Scientist: The target is a TetR family transcriptional regulator from Turicibacter: MDKKRQILITARALFNEKGYHQVKMRDISNELGISVGNLTYHYKKKQDIIQAIHQEVYETLNEEHAVETLSDLMNLLRHMIRTLFNEKYYFNDRTIGDELPEFIEEQGRRSIDVKQNVIDGMKKLRENGLLNVDDESIEVVIQFILLSHIGWILDIKELTEEIEDAYINQHLILLKPYLTEAGLKEYEQLKKR

The starting design is a 63-residue minibinder: SMEEATELAAKAARYIFDKMSEVAEKNPDDKEVVEAFKVNSEFLLAILKDKDEYLRRQRRLRR

Predicted starting complex, target first:
Amino acid sequence: MDKKRQILITARALFNEKGYHQVKMRDISNELGISVGNLTYHYKKKQDIIQAIHQEVYETLNEEHAVETLSDLMNLLRHMIRTLFNEKYYFNDRTIGDELPEFIEEQGRRSIDVKQNVIDGMKKLRENGLLNVDDESIEVVIQFILLSHIGWILDIKELTEEIEDAYINQHLILLKPYLTEAGLKEYEQLKKR
Amino acid sequence: SMEEATELAAKAARYIFDKMSEVAEKNPDDKEVVEAFKVNSEFLLAILKDKDEYLRRQRRLRR
């Protein structure tokens, strides 16, 4: 594992433990057992570190994820919570926006791309005859899911497979009003009961 | 501005809540759909409370 990656992992852990604003560059260097000078050779400021962390988050969320079935859409949502759960500090620390407004604006723009991936997945399911839903309703239900998942992230203490399954099941049920007869058949298979 | 963005986000979240409430009302006999709406609405409403607190705090800081 290279030094830059070690720094990001360590910094993220400290951000989650103490909050972004409470973590100093010296805390990160001390945890790693390196000098502050060695740390700043790689990342000059704390904000460069959080920017690098969220560049990786964005790249991970934008990995190609083909959606052809309800199961595929649920796997996309599972990928999202698995990725974002590691970033609880970002959703929990309201002061980040006050200190780093340009960073927050950039994450806002990036979130549009991530939302569009889910919307495209819904549109593909409609194209495949699994959903009967108009564009406005797609926007509404996807935005509802994306807003509520922040609450899920903040409420969960440990992301277990059982918790992931509960999260997925809740969001699968929110799509039920829009399922065609073919979509309902797959829905019932996914529920396994 | 951050305050303006927060106010717009809060307004959008209220709109989304209202529209999904209508969906739940159209499916009153489907217990699972009603429960899924309620569970996820509580998380959304918590986000709204947080944004409202932020906006009140910012107004106090400016006087």

How does it sit?

Colleague: Two binder helices lie against a helical face of the target. Binder I16, M20, F37 and L44 gather around target F144. Near the connecting loop, binder D30 and E32 pair with target lysines, while farther along the second helix, D50 and Y54 meet target R94 and D98. All structures and binding changes here are computed, not measured.

Scientist: What does E35→K + F37→L do in the second helix?

Colleague: The modelled interaction gets weaker, so the starting design remains our template. Binder E35 only grazes target Q170, and lysine finds no lasting partner. L37 keeps target F144 and adds L174, but lacks the aromatic ring. Either substitution could be responsible.

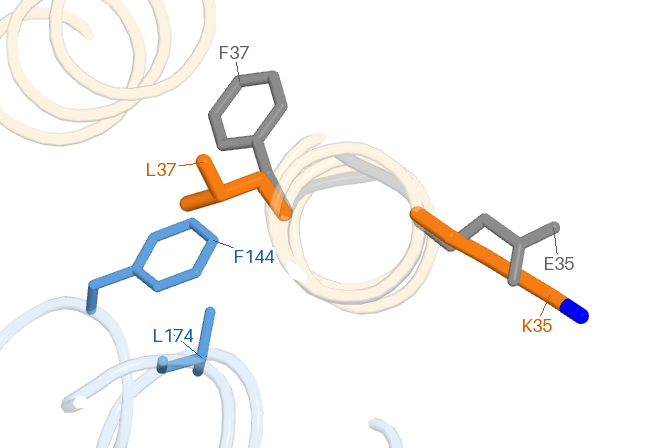
F37→L + E35→K with target F144 and L174; old side chains are gray, new ones orange and target residues blue. The close-ups each come from a single predicted structure, whose polar contacts are dashed; the text counts only contacts that most of the models share.

Scientist: And V23→Y + E35→Y, one in each helix?

Colleague: Much weaker in the model, and both are dropped. Binder Y23 adds target K176 to valine's contact with P177, while position 35 still just skims Q170. Binder I16 and K19 lose contacts with target Q143 and V140, so the added bulk may displace the first helix.

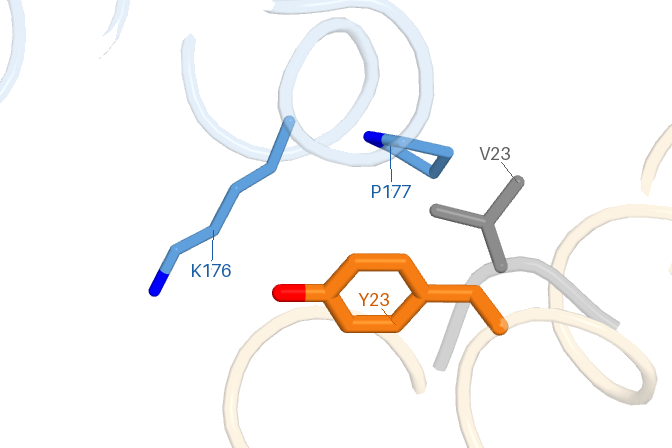
V23→Y with target K176 and P177, the old binder laid onto the new pose.

Scientist: What about V33→I, early in the second helix?

Colleague: The predicted interaction holds about steady, and the template stays. Both side chains rest against target K176 and P177, so the extra carbon seems tolerated without adding much.

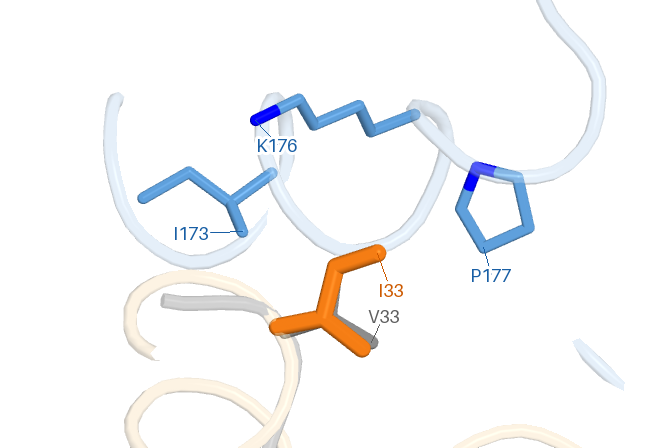
V33→I with target I173, K176 and P177.

Scientist: How does I16→R fare in the first helix?

Colleague: The modelled interaction weakens sharply, and no reliable pose emerges. The template keeps isoleucine, which nestles against target V140, Q143 and F144. That largely greasy patch probably cannot accommodate a long, charged side chain.

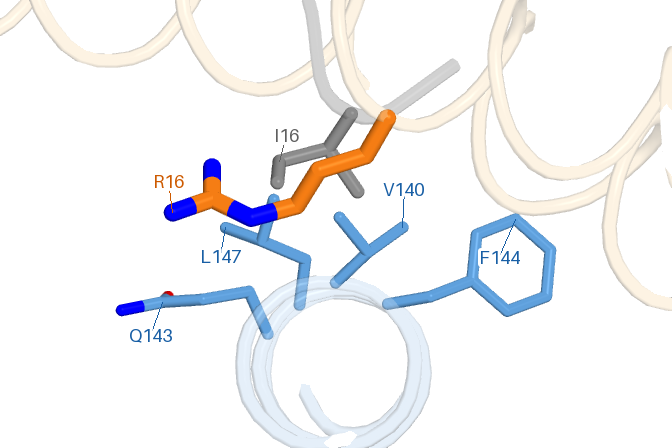
I16→R with target V140, Q143, F144 and L147.

Scientist: What happens with E32→Q, just past the loop?

Colleague: Predicted binding gets far weaker, so glutamate stays. Glutamine still touches target I173, but loses the salt bridges to K176 and K191 and the hydrogen bond to Y187. The two side chains are nearly the same size, which points to the negative charge as what matters.

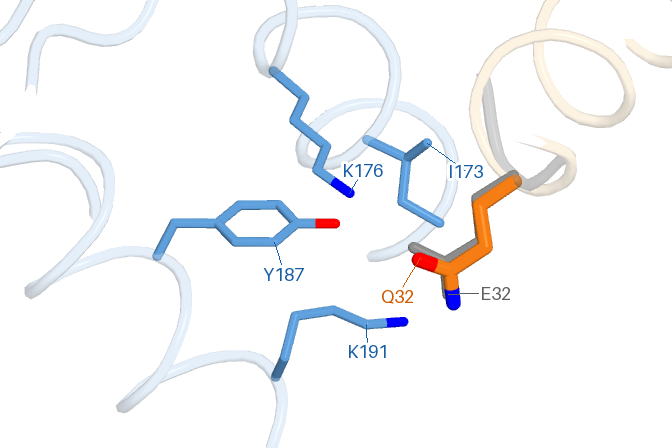
E32→Q with target I173, K176, Y187 and K191.

Scientist: And E32→K?

Colleague: Again the modelled interaction is much weaker, and the template stands. The binder has no dependable placement, plausibly because a positive charge replaces the partner of two target lysines.

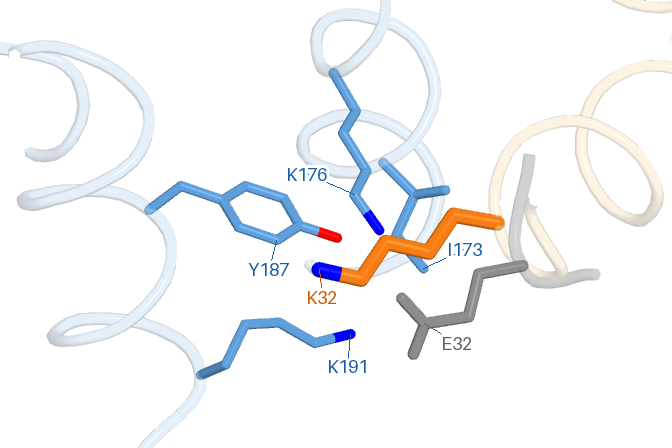
E32→K with target I173, K176, Y187 and K191, the variant laid onto the earlier pose.

Scientist: What does the next round, M20→L + E32→D, give?

Colleague: A large drop in predicted strength, with no trustworthy pose, so neither is kept. Aspartate retains the charge but may be too short to reach the target lysines. Branched leucine may also fit poorly where the binder's flexible M20 lies across target V140, V141 and F144. This round cannot separate the two.

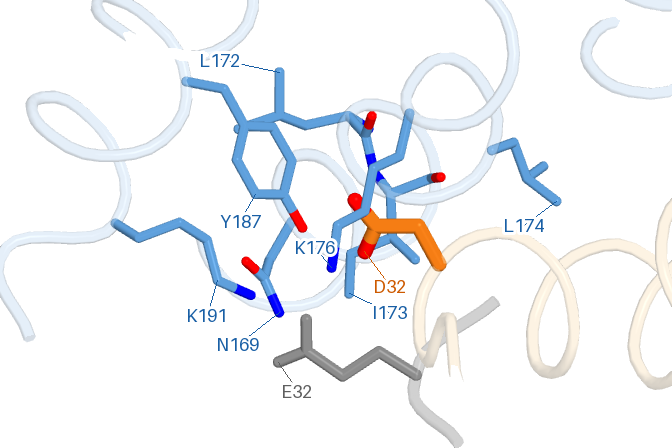
E32→D with target residues including K176, Y187 and K191, the variant laid onto the earlier pose.

Scientist: How about I16→V + F43→H?

Colleague: The modelled interaction gets stronger, and this becomes the template. In this prediction, binder V16 keeps target Q143 and F144 but lets go of V140. On the second helix, H43 keeps target S148, G151 and W152 but leaves D155. A smaller, more polar ring may suit that partly polar surface, though neither substitution can be credited alone.

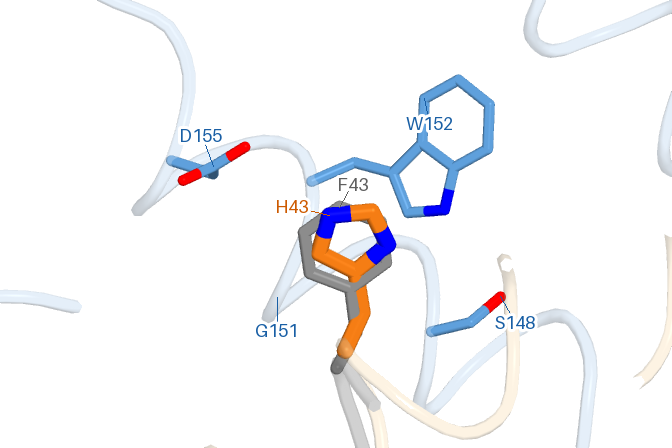
F43→H with target S148, G151, W152 and D155.

Scientist: Farther along the second helix, what does D50→Q + Q58→K do?

Colleague: It strengthens the predicted interaction, and both join the template. Binder position 50 trades a salt bridge with target R94 for a hydrogen bond to the backbone of F91. Position 58, previously without a steady partner, forms a salt bridge with target D98. Binder M2 and T6 also settle against R94, so the gain may have several sources.

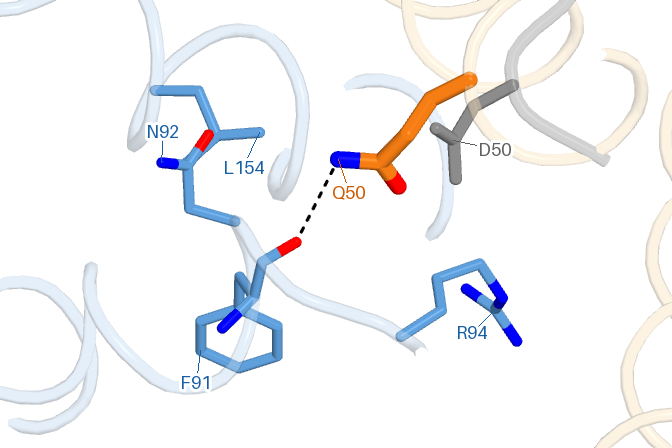
D50→Q with target F91, N92, R94 and L154.

Scientist: And next door, K51→M?

Colleague: Modelled binding grows stronger, so M51 is carried forward. The lysine lies against target R94, putting two positive charges close together. Methionine preserves the packing and presumably relieves the repulsion. Binder Q50 also gains a hydrogen bond to R94.

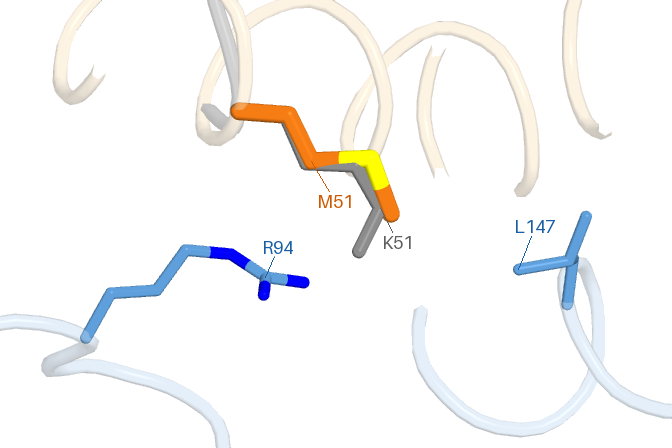
K51→M with target R94 and L147.

Scientist: What comes of T6→V + N40→L?

Colleague: Predicted strength is essentially unchanged, and the template stays. In the first helix, valine gives up threonine's hydrogen bond to target R94. In the second, leucine loses asparagine's side-chain hydrogen bonds, including those to target W152 and H171, but keeps its packing and adds target Y167. Greasy contact may offset the lost polar bonds.

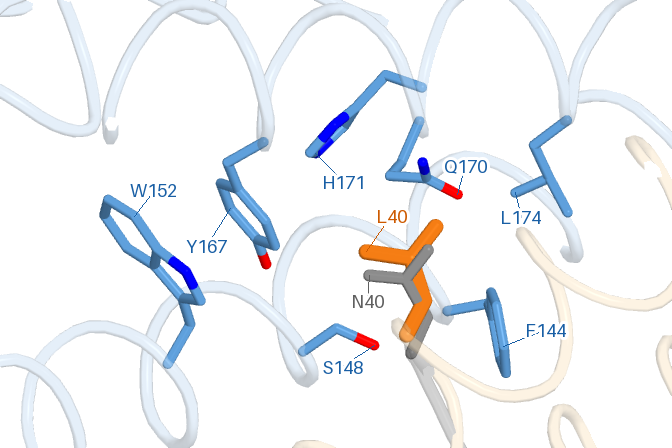
N40→L with target residues including F144, S148, W152, Y167 and H171.

Scientist: What about A36→N + H43→I, both in the second helix?

Colleague: The modelled interaction becomes far weaker, and both are set aside. Binder N36 bonds to the backbone of target Q170 and still touches I173, but loses alanine's contact with L174. I43 keeps only target S148, losing G151 and W152. Binder V16 and M20 also slip off target V140, which the template's V16 now touches, suggesting a wider disturbance.

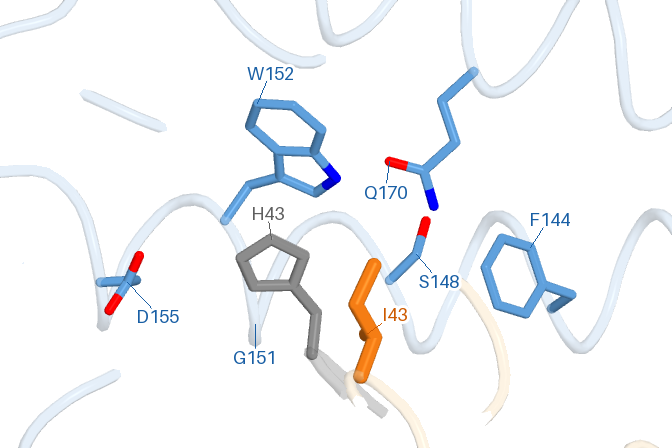
H43→I with target residues including S148, G151 and W152.

Scientist: And A13→E + E32→R?

Colleague: Far weaker by prediction, so the template is retained. Binder R32 still touches target I173, but loses the salt bridges and brings positive charge near K191. In the first helix, E13 presses a charge against greasy target L147, which alanine only brushes. Both could contribute.

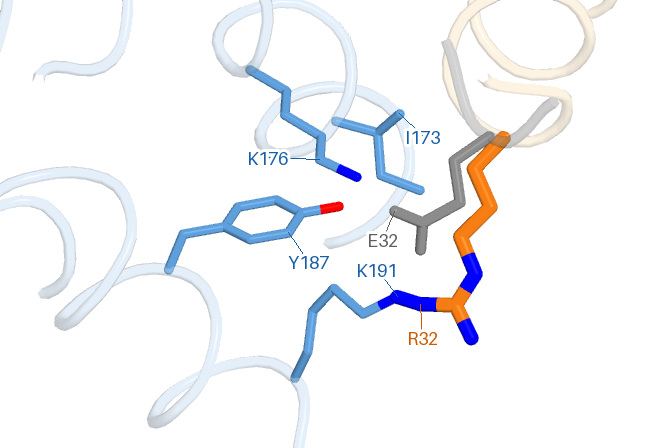
E32→R with target I173, K176, Y187 and K191.

Scientist: How does L44→I + K58→E turn out?

Colleague: The modelled interaction weakens, and neither is adopted. Binder I44 meets the same target residues as leucine: F144, L147 and S148. E58 replaces the salt bridge to target D98 with two neighbouring negative charges. That is the likelier cause, though isoleucine's shape could also matter.

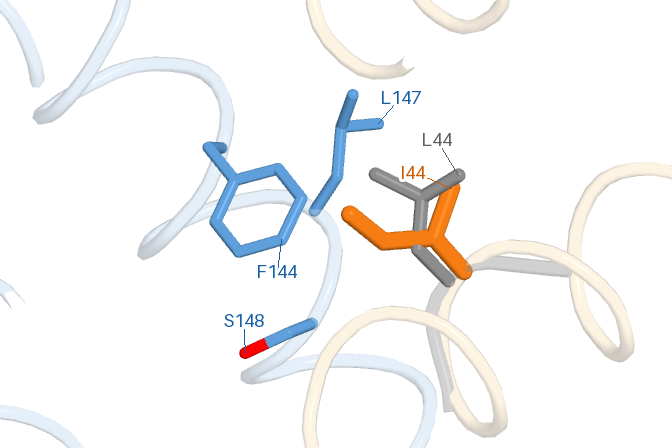
L44→I with target F144, L147 and S148.

Scientist: In the loop, what does D30→E do?

Colleague: It leaves predicted binding about level, so the template keeps aspartate. Either acid leans on target K176 and forms the salt bridge, suggesting some latitude in length here.

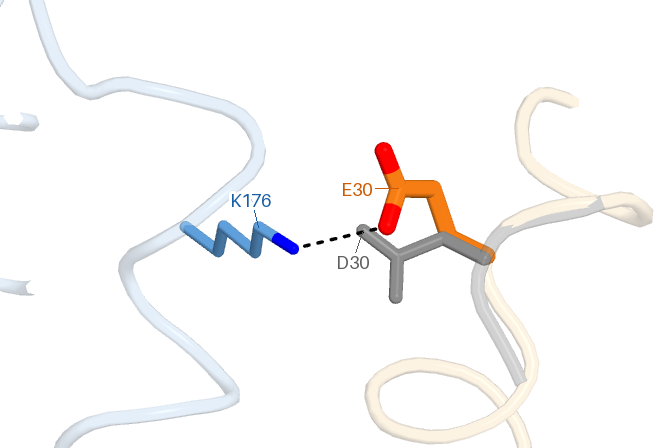
D30→E with target K176.

Scientist: What follows from M20→E + H43→V?

Colleague: A much weaker modelled interaction, and the template is unchanged. Binder E20 keeps methionine's contacts with target V140, V141 and F144, but placing a charge among them is probably costly. V43 retains target S148 and G151 but loses W152, which both rings tried there reach.

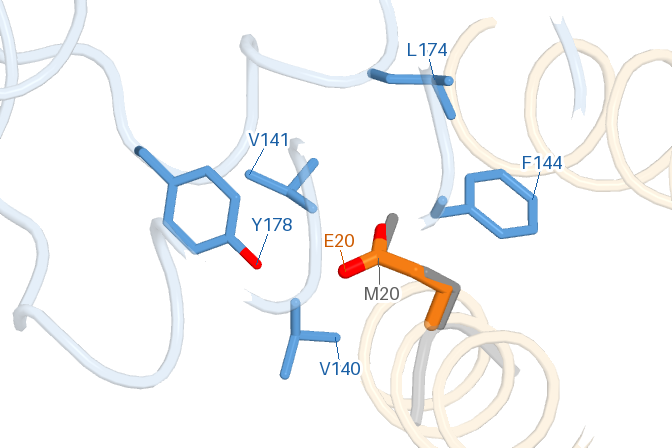
M20→E with target V140, V141, F144, L174 and Y178.

Scientist: And V16→I + E32→I?

Colleague: The predicted interaction gets far weaker, with no convincing pose, so both are dropped. Isoleucine at binder position 16 fits against target F144 in the starting design. Suspicion therefore falls on I32, which cannot replace glutamate's bonds to target K176, K191 and Y187.

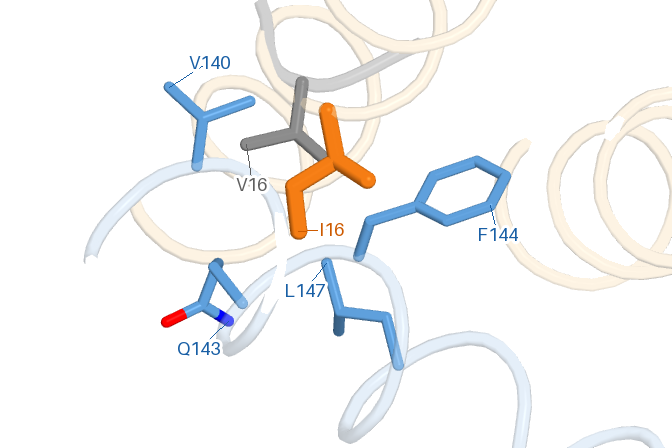
V16→I with target V140, Q143, F144 and L147, the variant laid onto the earlier pose.

Scientist: Which design comes out best overall?

Colleague: The template carrying I16→V + F43→H + D50→Q + K51→M + Q58→K. Its modelled interaction is far stronger than the starting design's, and its interface is confidently predicted: SMEEATELAAKAARYVFDKMSEVAEKNPDDKEVVEAFKVNSEHLLAILKQMDEYLRRKRRLRR

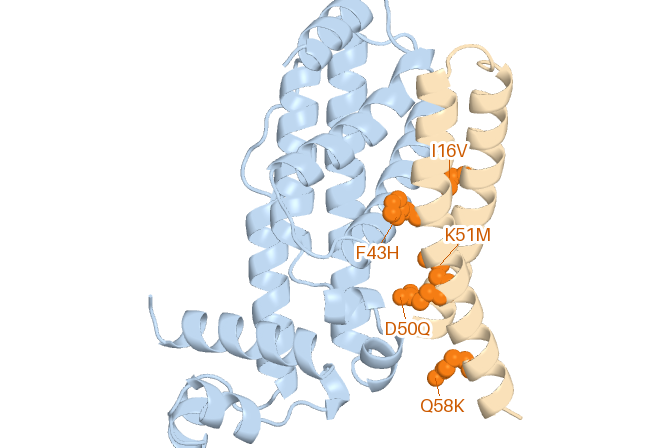
The final complex, with the target pale blue, the binder pale orange and side chains that differ from the start as orange spheres.

Scientist: So what does this target want from a binder?

Colleague: The predictions favor a nonpolar core over target V140, V141, F144 and L147, supplied by binder V16, M20, F37 and L44. They favor glutamate at binder position 32, facing target K176 and K191, with either acid at 30. Near target R94 and D98, the favored arrangement is neutral methionine at 51, glutamine at 50 and lysine at 58. A ring at binder position 43 appears to suit target W152, though the evidence for 43, 50 and 58 comes only from paired substitutions. Binder positions 33 and 40 seem more forgiving.

The predictions argue against putting charges in the greasy core, setting like charges beside target R94 or D98, and replacing binder E32, since every variant without it has a far weaker modelled interaction.